# Mutations in a minibinder against a 3D domain-containing protein

The target is a 3D domain-containing protein.

Target sequence: MIFEMVKTIIVVATIYHADPAQCNADYLTTASMKTINESNPQGHRWIAVSRDLEEHGFVFGAKVRVSGAGKLDGIWTVEDRMNKRYTKRIDFLVNKEMTGGKWNNVKIILVNEKV

Starting binder sequence: SLFEDLARAAREVLEEQGIDPELQEAVIGYLRRLFERMEAGNPSSKRDKRAFVNRFAGALHKNLDPEALRRLKRRLKEVFHAEYGIDLQ

All structures and outcomes here reflect how a computational model sees the interface, and none comes from an experiment.

## V27F, Y30F and R33I

In the binder's second helix, V27 rests against target M33, Y30 hydrogen-bonds to target D26 while touching T29 and M33, and R33 hydrogen-bonds to the target M33 backbone. Mutating all three is predicted to be very harmful. The variant has no reliable placement on the target. Lost hydrogen bonds may contribute, since neither new side chain at 30 or 33 can donate one.

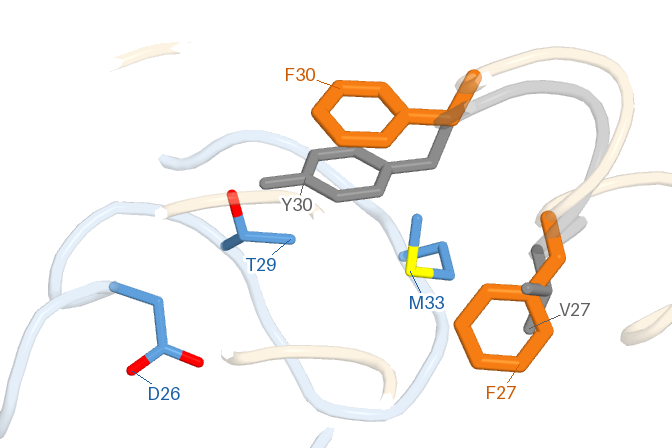
Binder Y30F and V27F near target D26, T29 and M33, with old side chains gray, new ones orange and target residues blue. Dashes in these pictures mark polar contacts in a single prediction; the description keeps to bonds found in a majority of the models.

## V27W, Y30G and K62Q

In the starting design, binder V27 and Y30 both meet target M33, while binder K62 touches target A31, forms a backbone hydrogen bond with R51 and makes a salt bridge with D80. This combination is also predicted to be very harmful. Its position is uncertain, possibly because it removes both an aromatic surface and a charge pair.

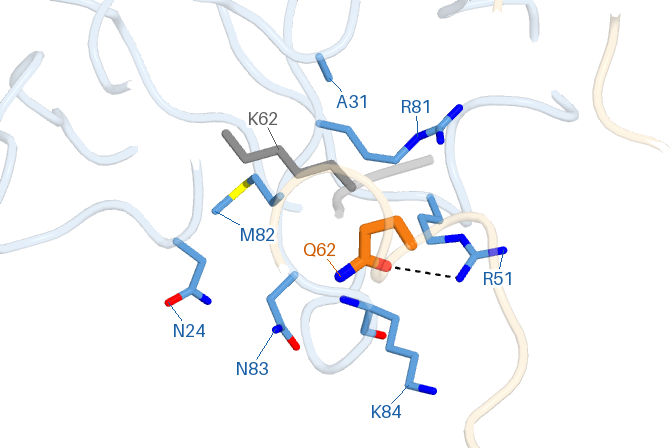
Binder K62Q with nearby target residues, including A31, R51 and R81.

## V13I, A59T and D65E

Binder A59, in the third helix, lies against target T29; V13 in the first helix and D65 in a loop have no lasting target contact. The mutations are predicted to be very helpful and are carried forward.

Binder T59 retains target T29, packs against D26 and hydrogen-bonds to its backbone. Binder E65 forms a salt bridge with target K84, and binder R55 gains a hydrogen bond to the target N24 backbone. Threonine's hydroxyl and glutamate's longer reach plausibly explain the gain, although their effects are not separated.

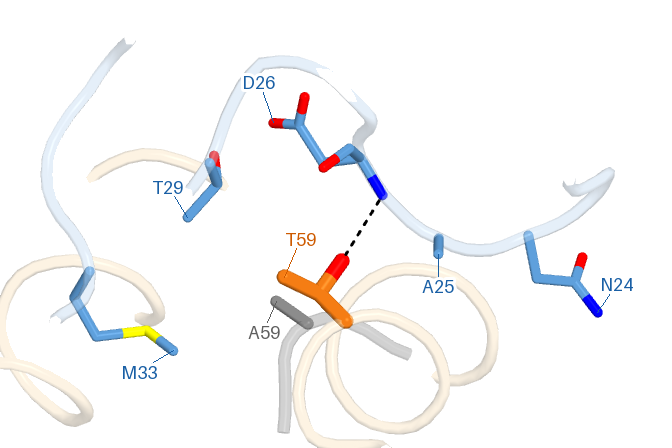
Binder A59T beside target N24, A25, D26, T29 and M33.

## R55N, H61I and K62Q

Binder R55 lies along target N24 and D26, loop residue H61 grazes target Q22 and A25, and K62 pairs with target D80. Relative to the best design so far, these mutations are predicted to be very harmful.

Binder N55 only brushes target A25, and I61 has no stable partner. Binder Q62 hydrogen-bonds with target R51 and R81 but lacks the salt bridge, while T59 loses its hold on target D26. Removing two positive charges near target aspartates probably contributes.

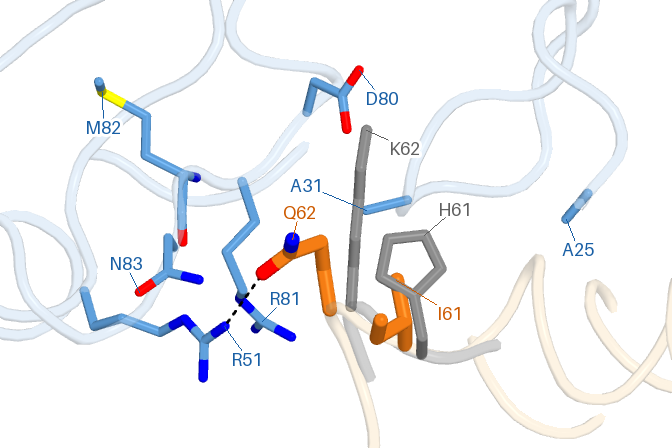
Binder K62Q and H61I with target residues including A25, R51, D80 and R81.

## A26F, N54T and H61W

Binder A26 sits against target M33, whereas N54 and H61 make only glancing contacts, with target N24 and with Q22 and A25 respectively. The set is predicted to be strongly harmful, and no dependable complex emerges. Phenylalanine may be too large for the space alanine occupies, though the other mutations could share responsibility.

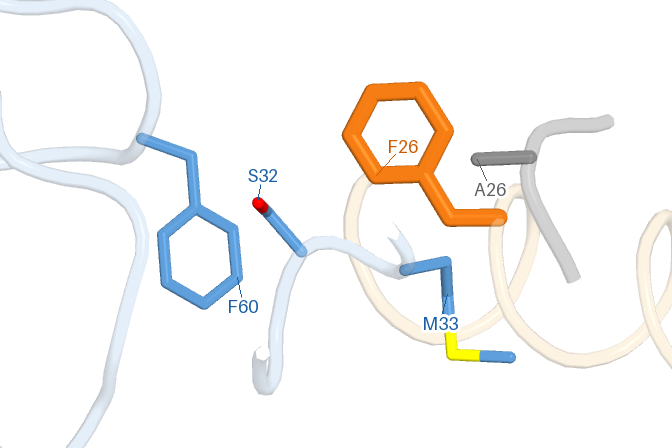
Binder A26F near target S32, M33 and F60.

## A26I, K62Y and N63I

Binder A26 touches target M33, K62 pairs with target D80, and loop residue N63 hydrogen-bonds to target R81 and the A31 backbone. Replacing them is predicted to be very harmful. The binding mode is unresolved, perhaps because the more hydrophobic loop cannot supply the same polar interactions.

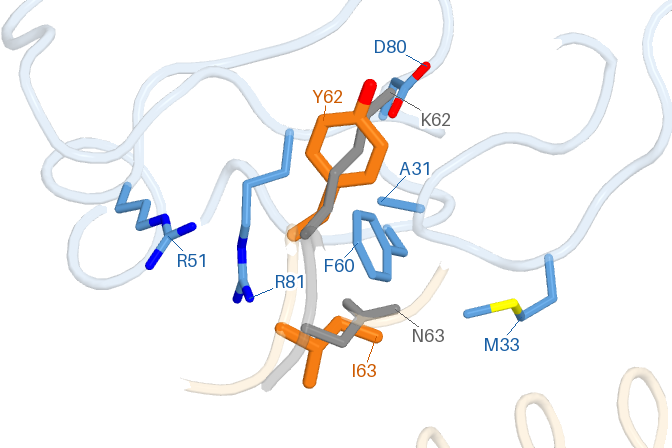
Binder K62Y and N63I with target residues including A31, D80 and R81.

## A57V, R70E and F80I

Binder A57, in the third helix, and R70 and F80, in the fourth, make no persistent contact with the target. Their mutation is predicted to be helpful, and this variant becomes the best design so far. The new residues also stay off the interface, so contacts do not explain the gain.

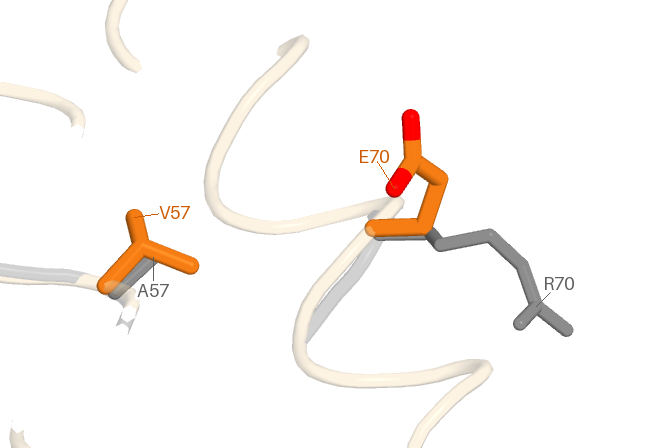
Binder A57V and R70E, with no target residue close enough to show.

## Y30F, G58I and T59Y

Binder Y30 and T59 hydrogen-bond to the side chain and backbone of target D26, respectively, and G58 skims target A25. These mutations are predicted to be highly harmful. The binder cannot be placed with confidence. Loss of the hydroxyl at 30 and crowding at 58 and 59 are both plausible causes.

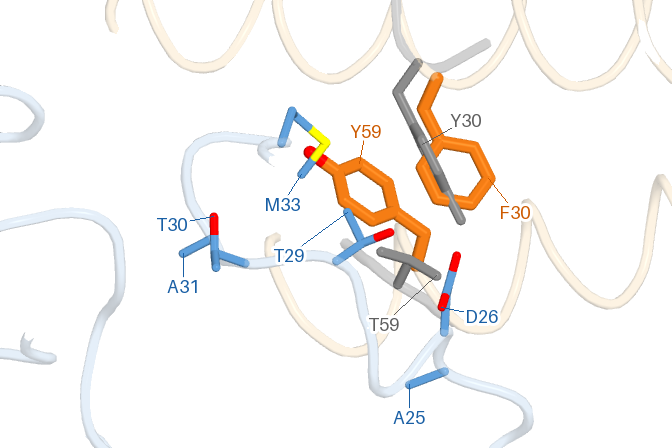
Binder Y30F and T59Y, overlaid on the earlier design's pose, near target residues including D26, T29 and M33.

## D20E, D48N and Q89N

Binder loop residues D20 and Q89 and third-helix residue D48 have no consistent target partners. Although chemically mild, the mutations are predicted to be very harmful.

The new residues remain off the interface, but the binder shifts. Its R55 trades packing on target D26 and the N24 backbone bond for a D26 salt bridge. Binder T59 exchanges its bond to the target D26 backbone for one to the side chain and gains contact with M33. The backbone bonds may therefore matter, but the contacts do not reveal why the shift occurs.

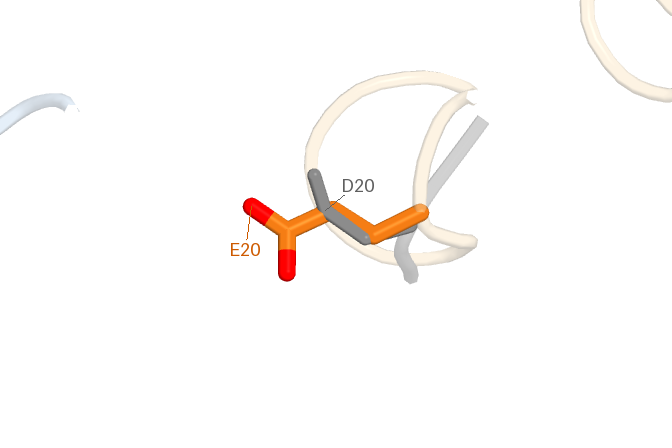
Binder D20E, with no target residue close enough to show.

## V27M, G41A and H81L

Binder V27 touches target M33, while G41 in the second helix and H81 in the fourth lack steady contacts. Together the mutations are predicted to be helpful, and all are kept.

Binder M27 still meets target M33, and A41 and L81 gain no partner. Flexible methionine may fit better, or alanine may stabilize the helix, but the contacts do not settle the cause.

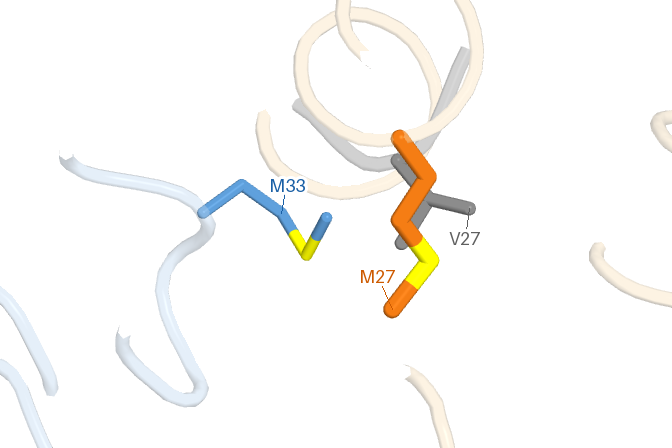
Binder V27M beside target M33.

## L23W, N54L and T59K

Binder L23, in the second helix, nestles against target S32 and F60, N54 grazes target N24, and T59 bonds to the target D26 backbone. This trio is predicted to be very harmful, leaving no trustworthy docked arrangement. Tryptophan and lysine may overfill sites that suit smaller residues.

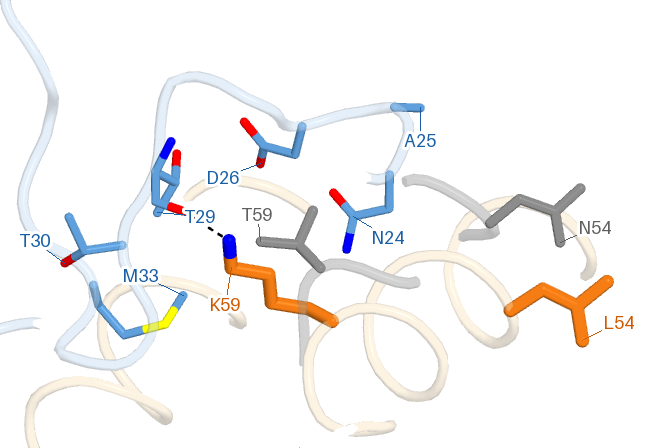
Binder T59K and N54L with target residues including N24, D26 and T29.

## M27V, T59A and I80F

Binder M27 contacts target M33, T59 engages target D26 and T29, and I80 lies off the interface. Restoring their starting residues is predicted to be very harmful.

Binder V27 keeps its contact with target M33, but A59 only brushes target D26 and M33, and R55 loses its bond to the target N24 backbone. That bond first appears alongside T59, suggesting that threonine helps seat the third helix, although it is not tested alone.

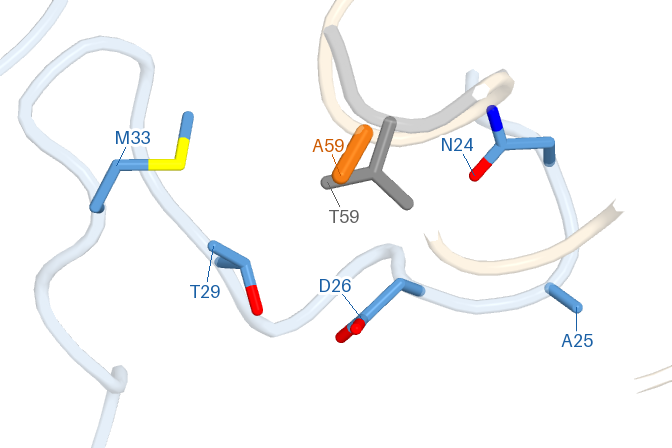
Binder T59A beside target N24, A25, D26, T29 and M33.

## A26R, R55L and T59V

Binder A26 adjoins target M33, while R55 and T59 bond to the backbone of target N24 and D26. The combined change is predicted to be severely harmful, and the modelled placement is unreliable. Valine resembles threonine in shape but lacks its hydroxyl, and leucine has no polar tip, so both backbone bonds are probably lost.

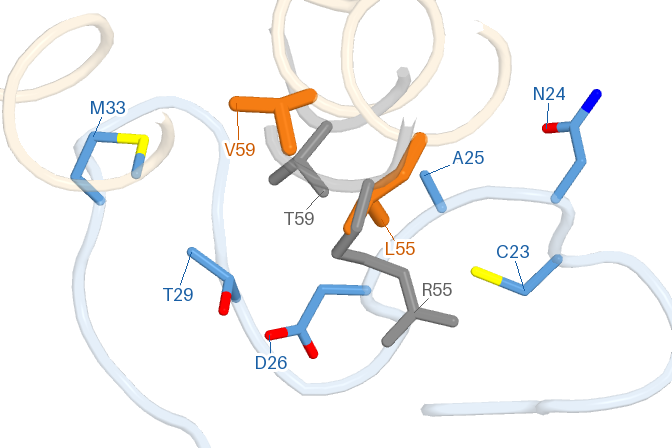
Binder T59V and R55L with target residues including N24, D26 and T29.

## R33S, K62Y and E65R

Binder R33 now only skims target M33 and T35, while K62 and E65 form salt bridges with target D80 and K84. Changing these residues is predicted to be very harmful.

Binder S33 and R65 have no lasting contacts. Binder Y62 keeps a backbone bond with target R81 and leans on R81 and N83, but both salt bridges disappear. The new packing apparently cannot replace complementary charges, and R65 may be repelled by target K84.

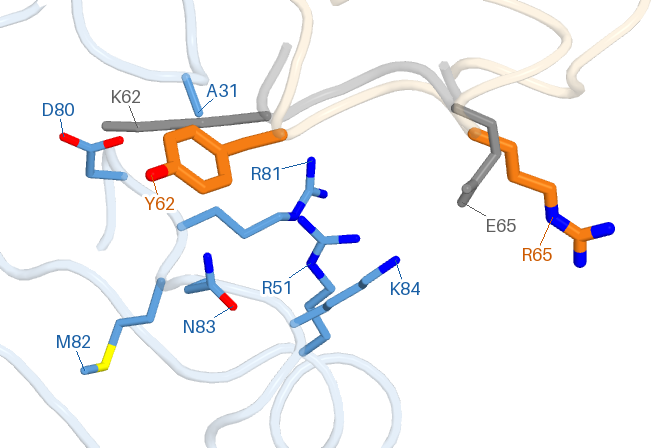
Binder K62Y and E65R with target residues including D80, R81, N83 and K84.

## L23V, A26M and L60P

Binder L23 touches target S32 and F60, while A26 and L60 both rest on target M33. These substitutions are predicted to be very harmful. No clear binding mode results; proline may distort the third helix, and the other mutations may spoil the hydrophobic fit.

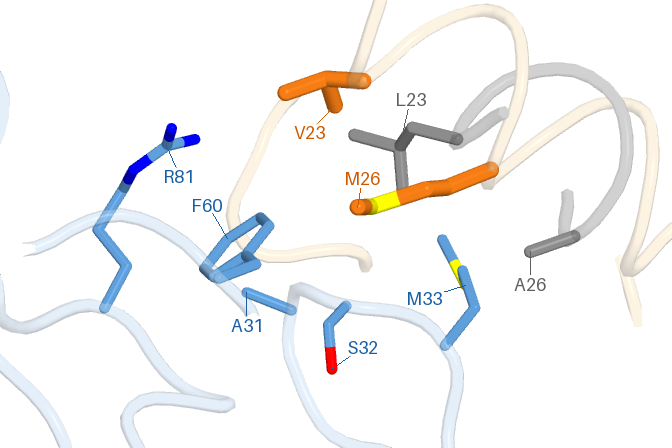
Binder A26M and L23V with target residues including S32, M33 and F60.

## M27L, G58V and T59Y

Binder M27 meets target M33, G58 lightly touches target N24 and A25, and T59 sits on target D26 and T29. Against the best design so far, the mutations are predicted to be strongly harmful. The complex is poorly defined, again consistent with limited room at binder positions 58 and 59.

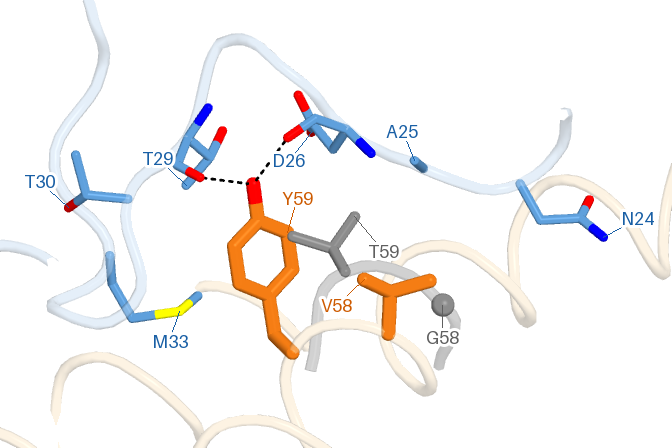
Binder T59Y and G58V with target residues including N24, A25, D26 and T29.

## The resulting design and the target's preferences

The best design overall carries V13I, V27M, G41A, A57V, A59T, D65E, R70E, F80I and H81L. Together they are predicted to be very helpful relative to the start, and the interface is modelled with confidence.

Final binder sequence: SLFEDLARAAREILEEQGIDPELQEAMIGYLRRLFERMEAANPSSKRDKRAFVNRFVGTLHKNLEPEALERLKRRLKEVILAEYGIDLQ

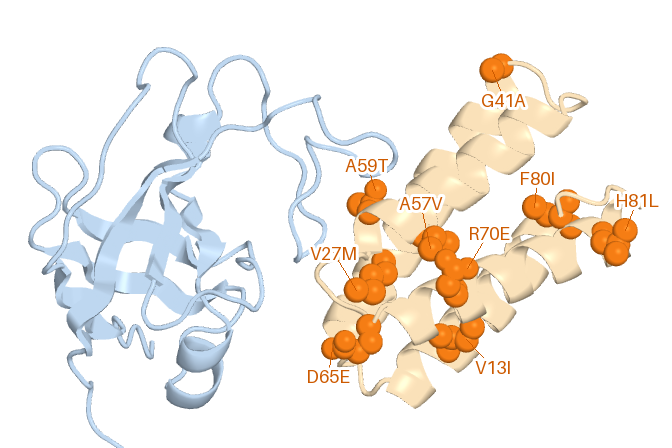
The whole final complex, with the target pale blue, the binder pale orange and side chains that differ from the start as orange spheres.

Because every variant changes several residues, preferences at single positions are inferences. The predictions favor a hydrophobic binder surface, with A26, M27, Y30 and L60 around target M33 and L23 against target S32 and F60. Beside it they favor hydrogen-bond donors: binder Y30 for target D26, a compact T59 for the D26 backbone, and a long R55 for the target N24 backbone. In the binder loop, they favor positive K62 opposite target D80, polar N63 for target A31 and R81, and negative E65 opposite target K84.

The predictions disfavor combinations that add bulk at binder positions 26, 58 or 59, put proline at 60, remove the hydroxyls at 30 or 59, or abandon the charges at 55, 62 and 65.